# A nanobody against a flavobacterial zinc-transporting ATPase

A histidine, whose ring can both donate and accept hydrogen bonds, sits in a loop between helical stretches of the target, a zinc-transporting ATPase from Flavobacteriia. The binder is a nanobody with three variable loops, CDR1 to CDR3. Every structure and binding effect described here is predicted by computation, and none is measured.

Target sequence, possibly one domain of the protein: MKTRILLWVALSFFGLTTASAQQAPNKNKKVEFAVGGNCEQCKARIEKAAYSVKGVKSANWNIKSGNMTLIFDERKCSESDVQKAIAKVGHDAGKERADDEVYNKLHLCCLYQRLP

Starting nanobody: QVQLVESGGGLVQAGGSLRLSCAASGRTDSILAMGWFRQAPGKEREIVGAIKWSSGNTYYADSVRGRVTISRDYAQNTVYLQMNSLKPEDTAVYYCAADVLRPGGSYRSYDEGTYWGQGTQVTVSS

Modelled complex:
Amino acid sequence: MKTRILLWVALSFFGLTTASAQQAPNKNKKVEFAVGGNCEQCKARIEKAAYSVKGVKSANWNIKSGNMTLIFDERKCSESDVQKAIAKVGHDAGKERADDEVYNKLHLCCLYQRLP
Amino acid sequence: QVQLVESGGGLVQAGGSLRLSCAASGRTDSILAMGWFRQAPGKEREIVGAIKWSSGNTYYADSVRGRVTISRDYAQNTVYLQMNSLKPEDTAVYYCAADVLRPGGSYRSYDEGTYWGQGTQVTVSS
Repeated sequence: MKTRILLWVALSFFGLTTASAQQAPNKNKKVEFAVGGNCEQCKARIEKAAYSVKGVKSANWNIKSGNMTLIFDERKCSESDVQKAIAKVGHDAGKERADDEVYNKLHLCCLYQRLP
Repeated sequence: QVQLVESGGGLVQAGGSLRLSCAASGRTDSILAMGWFRQAPGKEREIVGAIKWSSGNTYYADSVRGRVTISRDYAQNTVYLQMNSLKPEDTAVYYCAADVLRPGGSYRSYDEGTYWGQGTQVTVSS
């Protein structure tokens, strides 16, 4: 004679989604990366290329150290966008290598030791 | 205008040394850099190295790094190429070049803003 026990199993899986805190975009992101170059003409070309990227607020390439200090708006561009723009004009920048054809057409005064 | 005159080429045995000179004359106050190129028979001209005129900073192509030294006499407007441990593959015509500041000039290629010497033959016998 009957025993129907209907077990209602409410599967409460606690959603253990660790919400990765989504970082708010930084309007003044500061980064440093190496840029190949050796002279004031290189500095002018490198900085002009960096400033051509929408969202760049400050770009200063130091001739002696070979380092770019870049401030930019993360909503508008990335570090990689700027590195690609610099490489496009013949200067190795961070992980971006300038095209050999473009590099080899730089003026004699601007031929620098390529980055590793 | 800048005029460049090379000297010091010749025949040398493998393992030997040779020093090339290039004297600049004319409007030398506008020189930004000087350097050396070479062209072997049937090959394209290739850079050997360069020196930035005011700073003295140098660049060397990988094929010659460690075997050559570029130096300058700033007062005499002369650049030197000291070549050591010479190999038969170093046989070429060596050209002096000068990159010169030009009014309003953003150069499109290094050939447009560069003055060249006549070249000097270097022959390395085996």

Numbering runs sequentially along each chain, with no antibody scheme, making that histidine H107. Each mutant is built on and compared with the current lead, the best design so far. The starting nanobody has no reliably modelled position on the target.

## The bases of the loops

What does G35Y, at the end of CDR1, do?

Result: The mutant is a poorer predicted binder, so G35 stays. Neither version can be placed reliably, and contacts cannot explain the difference.

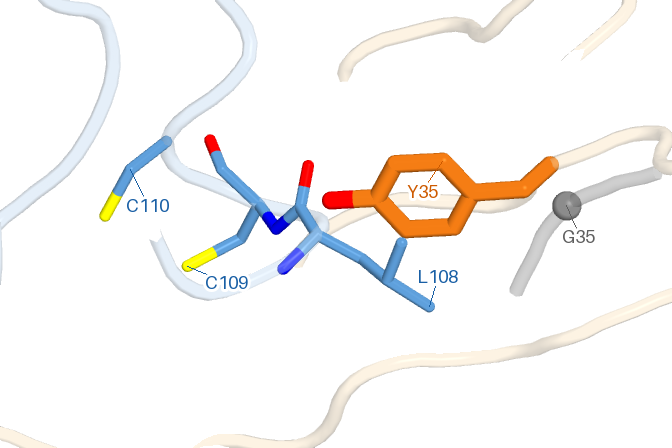
G35Y near target L108, C109 and C110, with the old side chain in gray, the new one in orange and target residues in blue. Here and below, any dashes link polar atoms that lie close in one sampled model; a bond that most other predictions lack is treated as absent in the text.

How do K52N in CDR2 and D99E in CDR3 fare together?

Result: The pair is predicted to be helpful, and this mutant becomes the current lead. A defined binding position emerges, with binder N52 hydrogen-bonding to the backbone of target C109. Binder E99 rests against target H107 and L108, and hydrogen-bonds to H107 and the backbone of L108 and C109. Glutamate's extra carbon may supply the necessary reach, although this mutant cannot divide the credit between the changes.

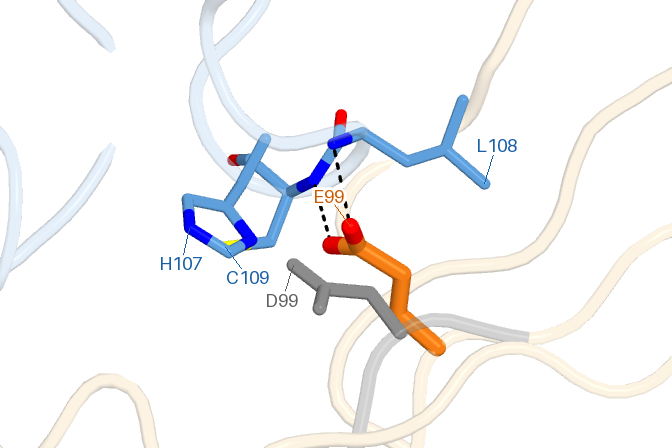
D99E beside target H107, L108 and C109.

What follows from A50L in CDR2 combined with E99L?

Result: This is a far poorer predicted binder, and it is set aside. In the current lead, the binder's small A50 touches target L108 while E99 supplies hydrogen bonds. The mutant has no dependable placement. Leucine might crowd position 50, and its side chain cannot hydrogen-bond at 99, so either change could be responsible.

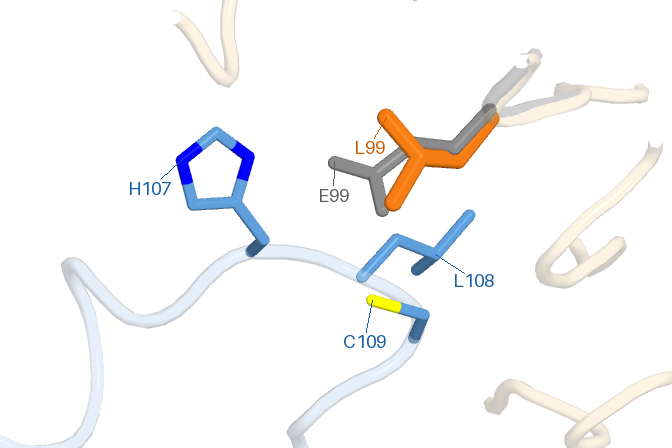
E99L, overlaid on the earlier design's pose, with target H107, L108 and C109.

## CDR2 and the target loop around N38

Does S55T in CDR2 make a difference?

Result: The change is predicted to be helpful and is kept. Binder S55 only grazes target N38, whereas T55 hydrogen-bonds to the N38 backbone and lies against target C39. Threonine's added methyl group plausibly fills space and orients the hydroxyl. The gain comes even though binder Y59 loses its contact with target Y112.

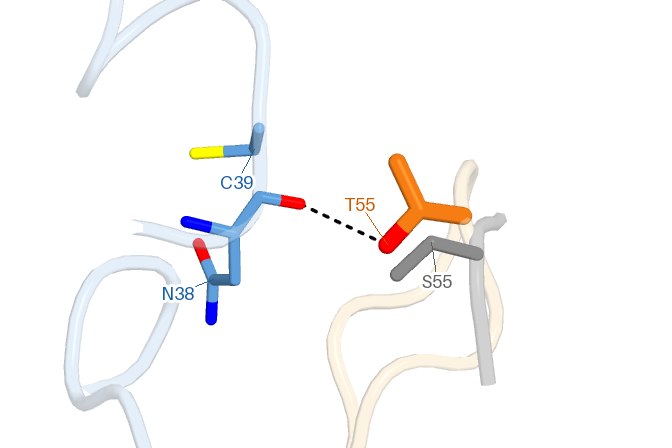
S55T beside target N38 and C39.

What about N57L, further along the same loop?

Result: The mutant is a better predicted binder and takes over as the current lead. Binder N57 both touches target N38 and hydrogen-bonds to its backbone, while L57 keeps only the packing. The contacts alone do not explain the gain, though the lost bond may barely repay the cost of stripping water from an amide.

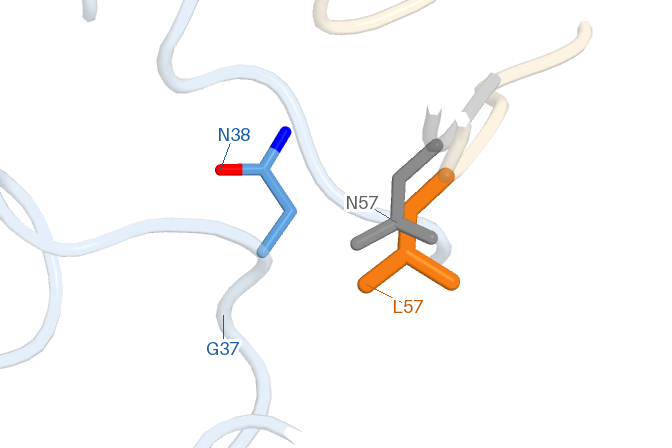
N57L beside target G37 and N38.

## Around target H107, L108 and C109

What happens with L32I in CDR1, L57R in CDR2, and E99R and E112K in CDR3?

Result: Together they are predicted to be very harmful, and none is carried forward from this mutant. In the current lead, binder E99 and E112 both hydrogen-bond to target H107, L57 touches target N38, and L32 brushes target Q41 and C109. The mutant cannot be placed with confidence. Reversing the charges beside H107 is a likely cause, but it is not isolated here.

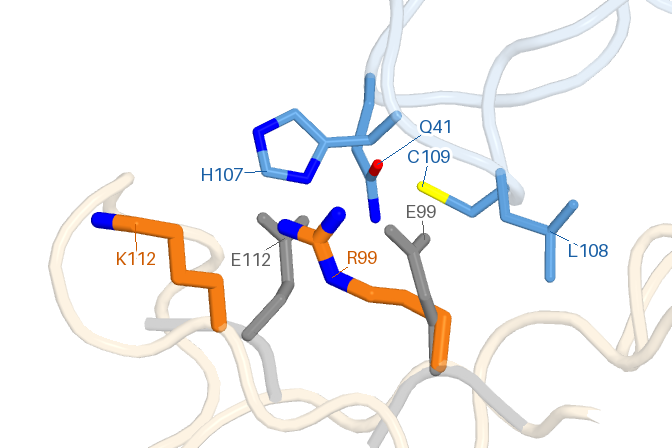
E99R and E112K, overlaid on the earlier design's pose, with target Q41, H107, L108 and C109.

How does E99K behave alone?

Result: It gives a far poorer predicted binder, so E99 remains. Glutamate's bonds to target H107 and the L108 and C109 backbone give way to an uncertain placement. Lysine is positive and cannot accept hydrogen bonds, which suggests that this site needs an acceptor.

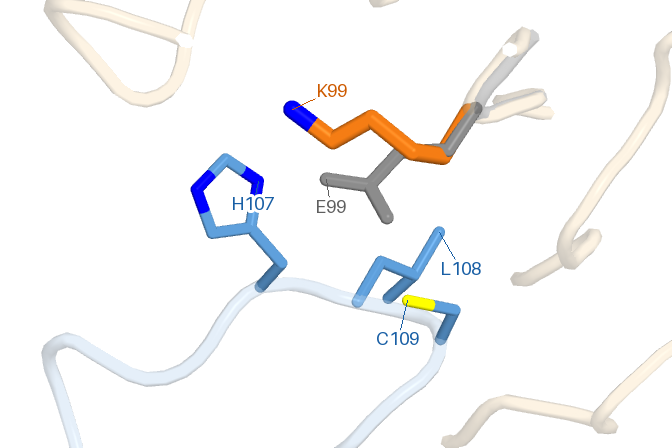
E99K, overlaid on the earlier design's pose, with target H107, L108 and C109.

What is the effect of N52H in CDR2?

Result: The change is predicted to be strongly harmful and is dropped. Binder H52 touches target C109 but lacks asparagine's hydrogen bond to its backbone. Binder T55 also loses its bond to target N38 and its contact with C39, so the bulkier ring may displace the neighbouring part of CDR2.

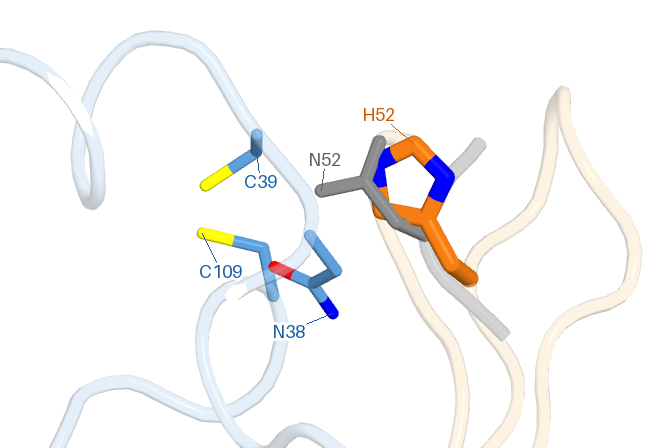
N52H with target N38, C39 and C109.

Does Y110F in CDR3 matter?

Result: It is predicted to be harmless but no real help, and the current lead keeps Y110. At this stage the tyrosine has no consistent target contact, while phenylalanine leans on target H107. That added contact appears to be worth little overall.

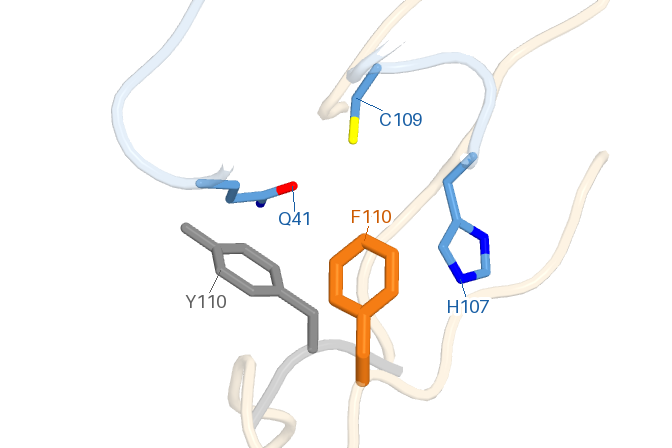
Y110F with target Q41, H107 and C109.

What does E99D do?

Result: The mutant is a much poorer predicted binder, and E99 stays. Aspartate still touches target L108 and bonds to the C109 backbone, but it loses H107 and the bond to the L108 backbone. Because the charge is unchanged, the loss points to side-chain length.

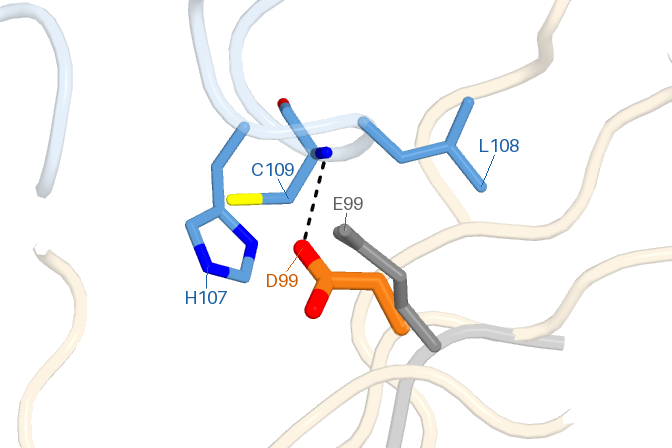
D99 from the change E99D, beside target H107, L108 and C109.

## CDR2 and the target stretch from L111 to Q113

How do L32M and A33T in CDR1, Y59F in CDR2 and E112D in CDR3 fare as a set?

Result: The set is predicted to be very harmful and is discarded. In the current lead, binder L32 skims target Q41 and C109, A33 fits against target L108 and C109, and E112 bonds to target H107. Binder Y59 lies across target Y103, L111, Q113 and, in this model, Y112 again. The mutant has no reliable placement. Crowding at 33, a missing hydroxyl at 59 or shorter reach at 112 could each contribute.

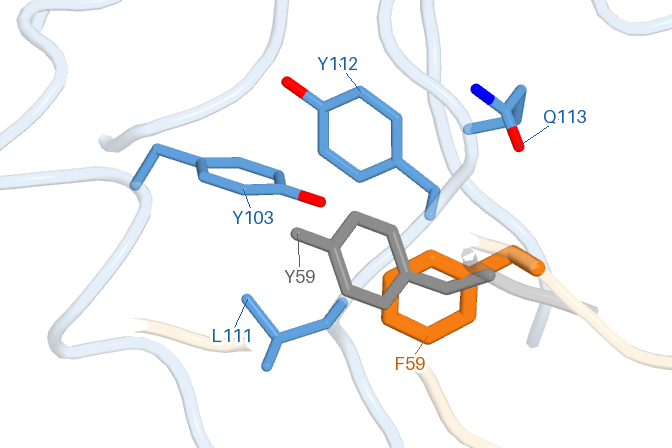
Y59F with target Y103, L111, Y112 and Q113.

And Y59Q by itself?

Result: A far poorer predicted binder emerges, so Y59 is retained. With glutamine replacing the ring that covers target Y103, L111, Y112 and Q113, the nanobody has no well-defined position. A narrow, flexible amide probably cannot stand in for that broad surface.

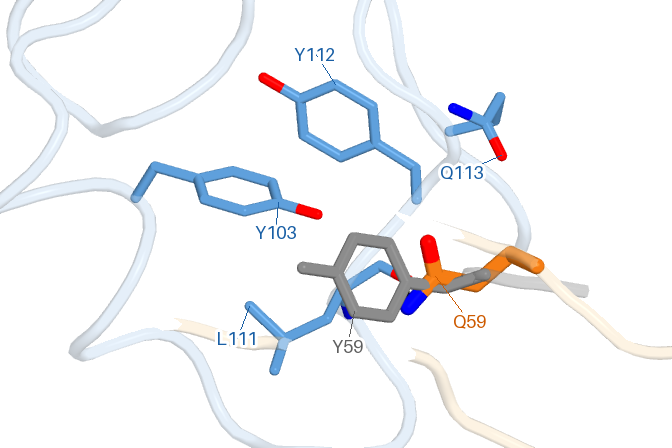
Y59Q with target Y103, L111, Y112 and Q113.

## CDR1 and the body of CDR3

What comes of pairing L32I in CDR1 with Y107K in CDR3?

Result: The pair is predicted to be harmful, leaving the current lead in place. Binder I32 settles against target C109, where L32 only brushes Q41 and C109. Neither tyrosine nor lysine at binder position 107 holds a consistent target contact, so the contacts do not account for the decline.

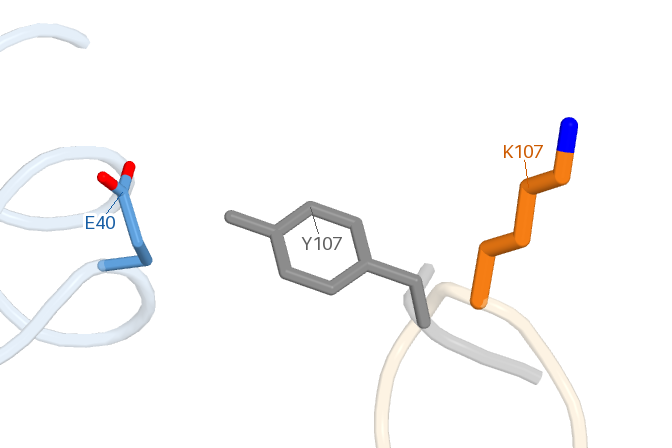
Y107K with target E40.

What if L32I and Y107K come with D111R and T114D in CDR3?

Result: This mutant is a far better predicted binder and becomes the current lead, with all four changes kept. Binder I32 again meets target C109, and K107 just grazes target H107. Binder positions 111 and 114 have no consistent target contact before or after. Elsewhere, binder E99 gains packing against target C109, and the backbones of binder S106 and R108 now hydrogen-bond to target H107.

Since L32I and Y107K alone are predicted to be harmful, D111R, T114D or both make the difference in this setting, perhaps by reshaping CDR3.

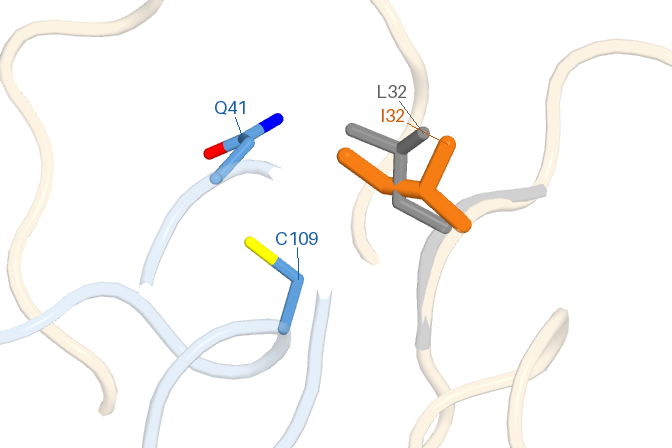
L32I with target Q41 and C109.

How does V100L in CDR3 compare?

Result: The change is predicted to be harmless, with no clear benefit, and is not adopted. Neither valine nor leucine keeps contact with the target, which fits the unchanged prediction.

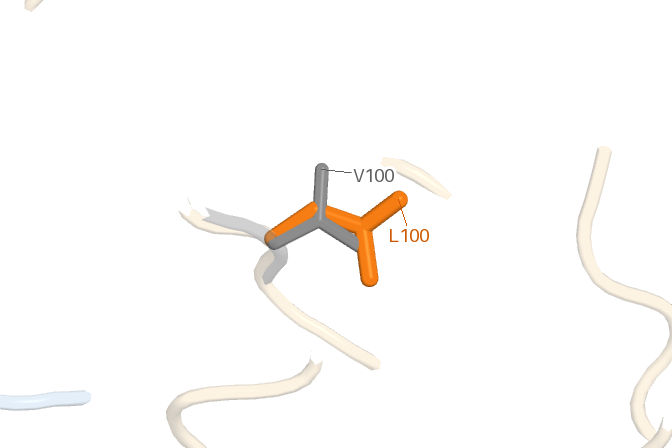
V100L, with no target residue close enough to be drawn.

## The whole interface

The best design carries L32I, K52N, S55T, N57L, D99E, Y107K, D111R and T114D, and it is a far better predicted binder than the start, with a confidently modelled interface.

Final nanobody: QVQLVESGGGLVQAGGSLRLSCAASGRTDSIIAMGWFRQAPGKEREIVGAINWSTGLTYYADSVRGRVTISRDYAQNTVYLQMNSLKPEDTAVYYCAAEVLRPGGSKRSYREGDYWGQGTQVTVSS

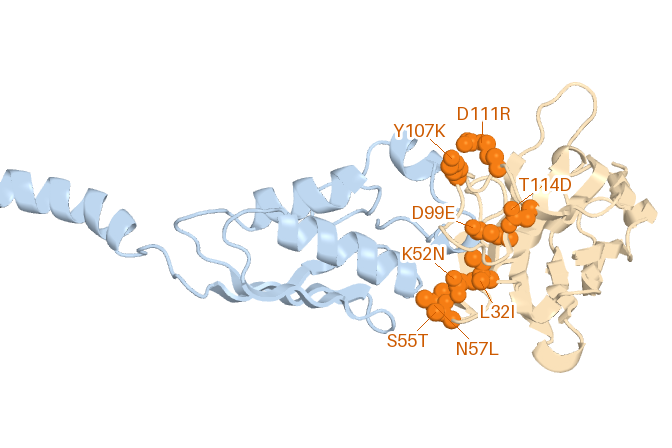
The final complex, with the target in pale blue, the binder in pale orange and side chains that differ from the start as orange spheres.

The predictions favor a binder that surrounds target H107, L108 and C109. Glutamate at binder position 99 reaches both the histidine and the adjacent backbone, while asparagine at 52 bonds to the C109 backbone. Binder I32, A33, A50 and framework F37 provide nonpolar packing around L108 and C109. CDR3 adds backbone bonds to H107, and in the final model binder Y110 touches target N104, L108 and L111 and bonds backbone to backbone with L106.

On the flanks, the predictions favor threonine at 55 and leucine at 57 against the target's N38 loop, and tyrosine at 59 across target L111 to Q113. They also favor R111 and D114 together in the binder's CDR3, although neither holds the target directly.

They disfavor a shorter or positive side chain at 99, histidine at 52 and glutamine at 59. Larger residues at 33 or 50, leucine at 99 and replacements for binder E112 also look risky, though that evidence comes only from mutants with several changes.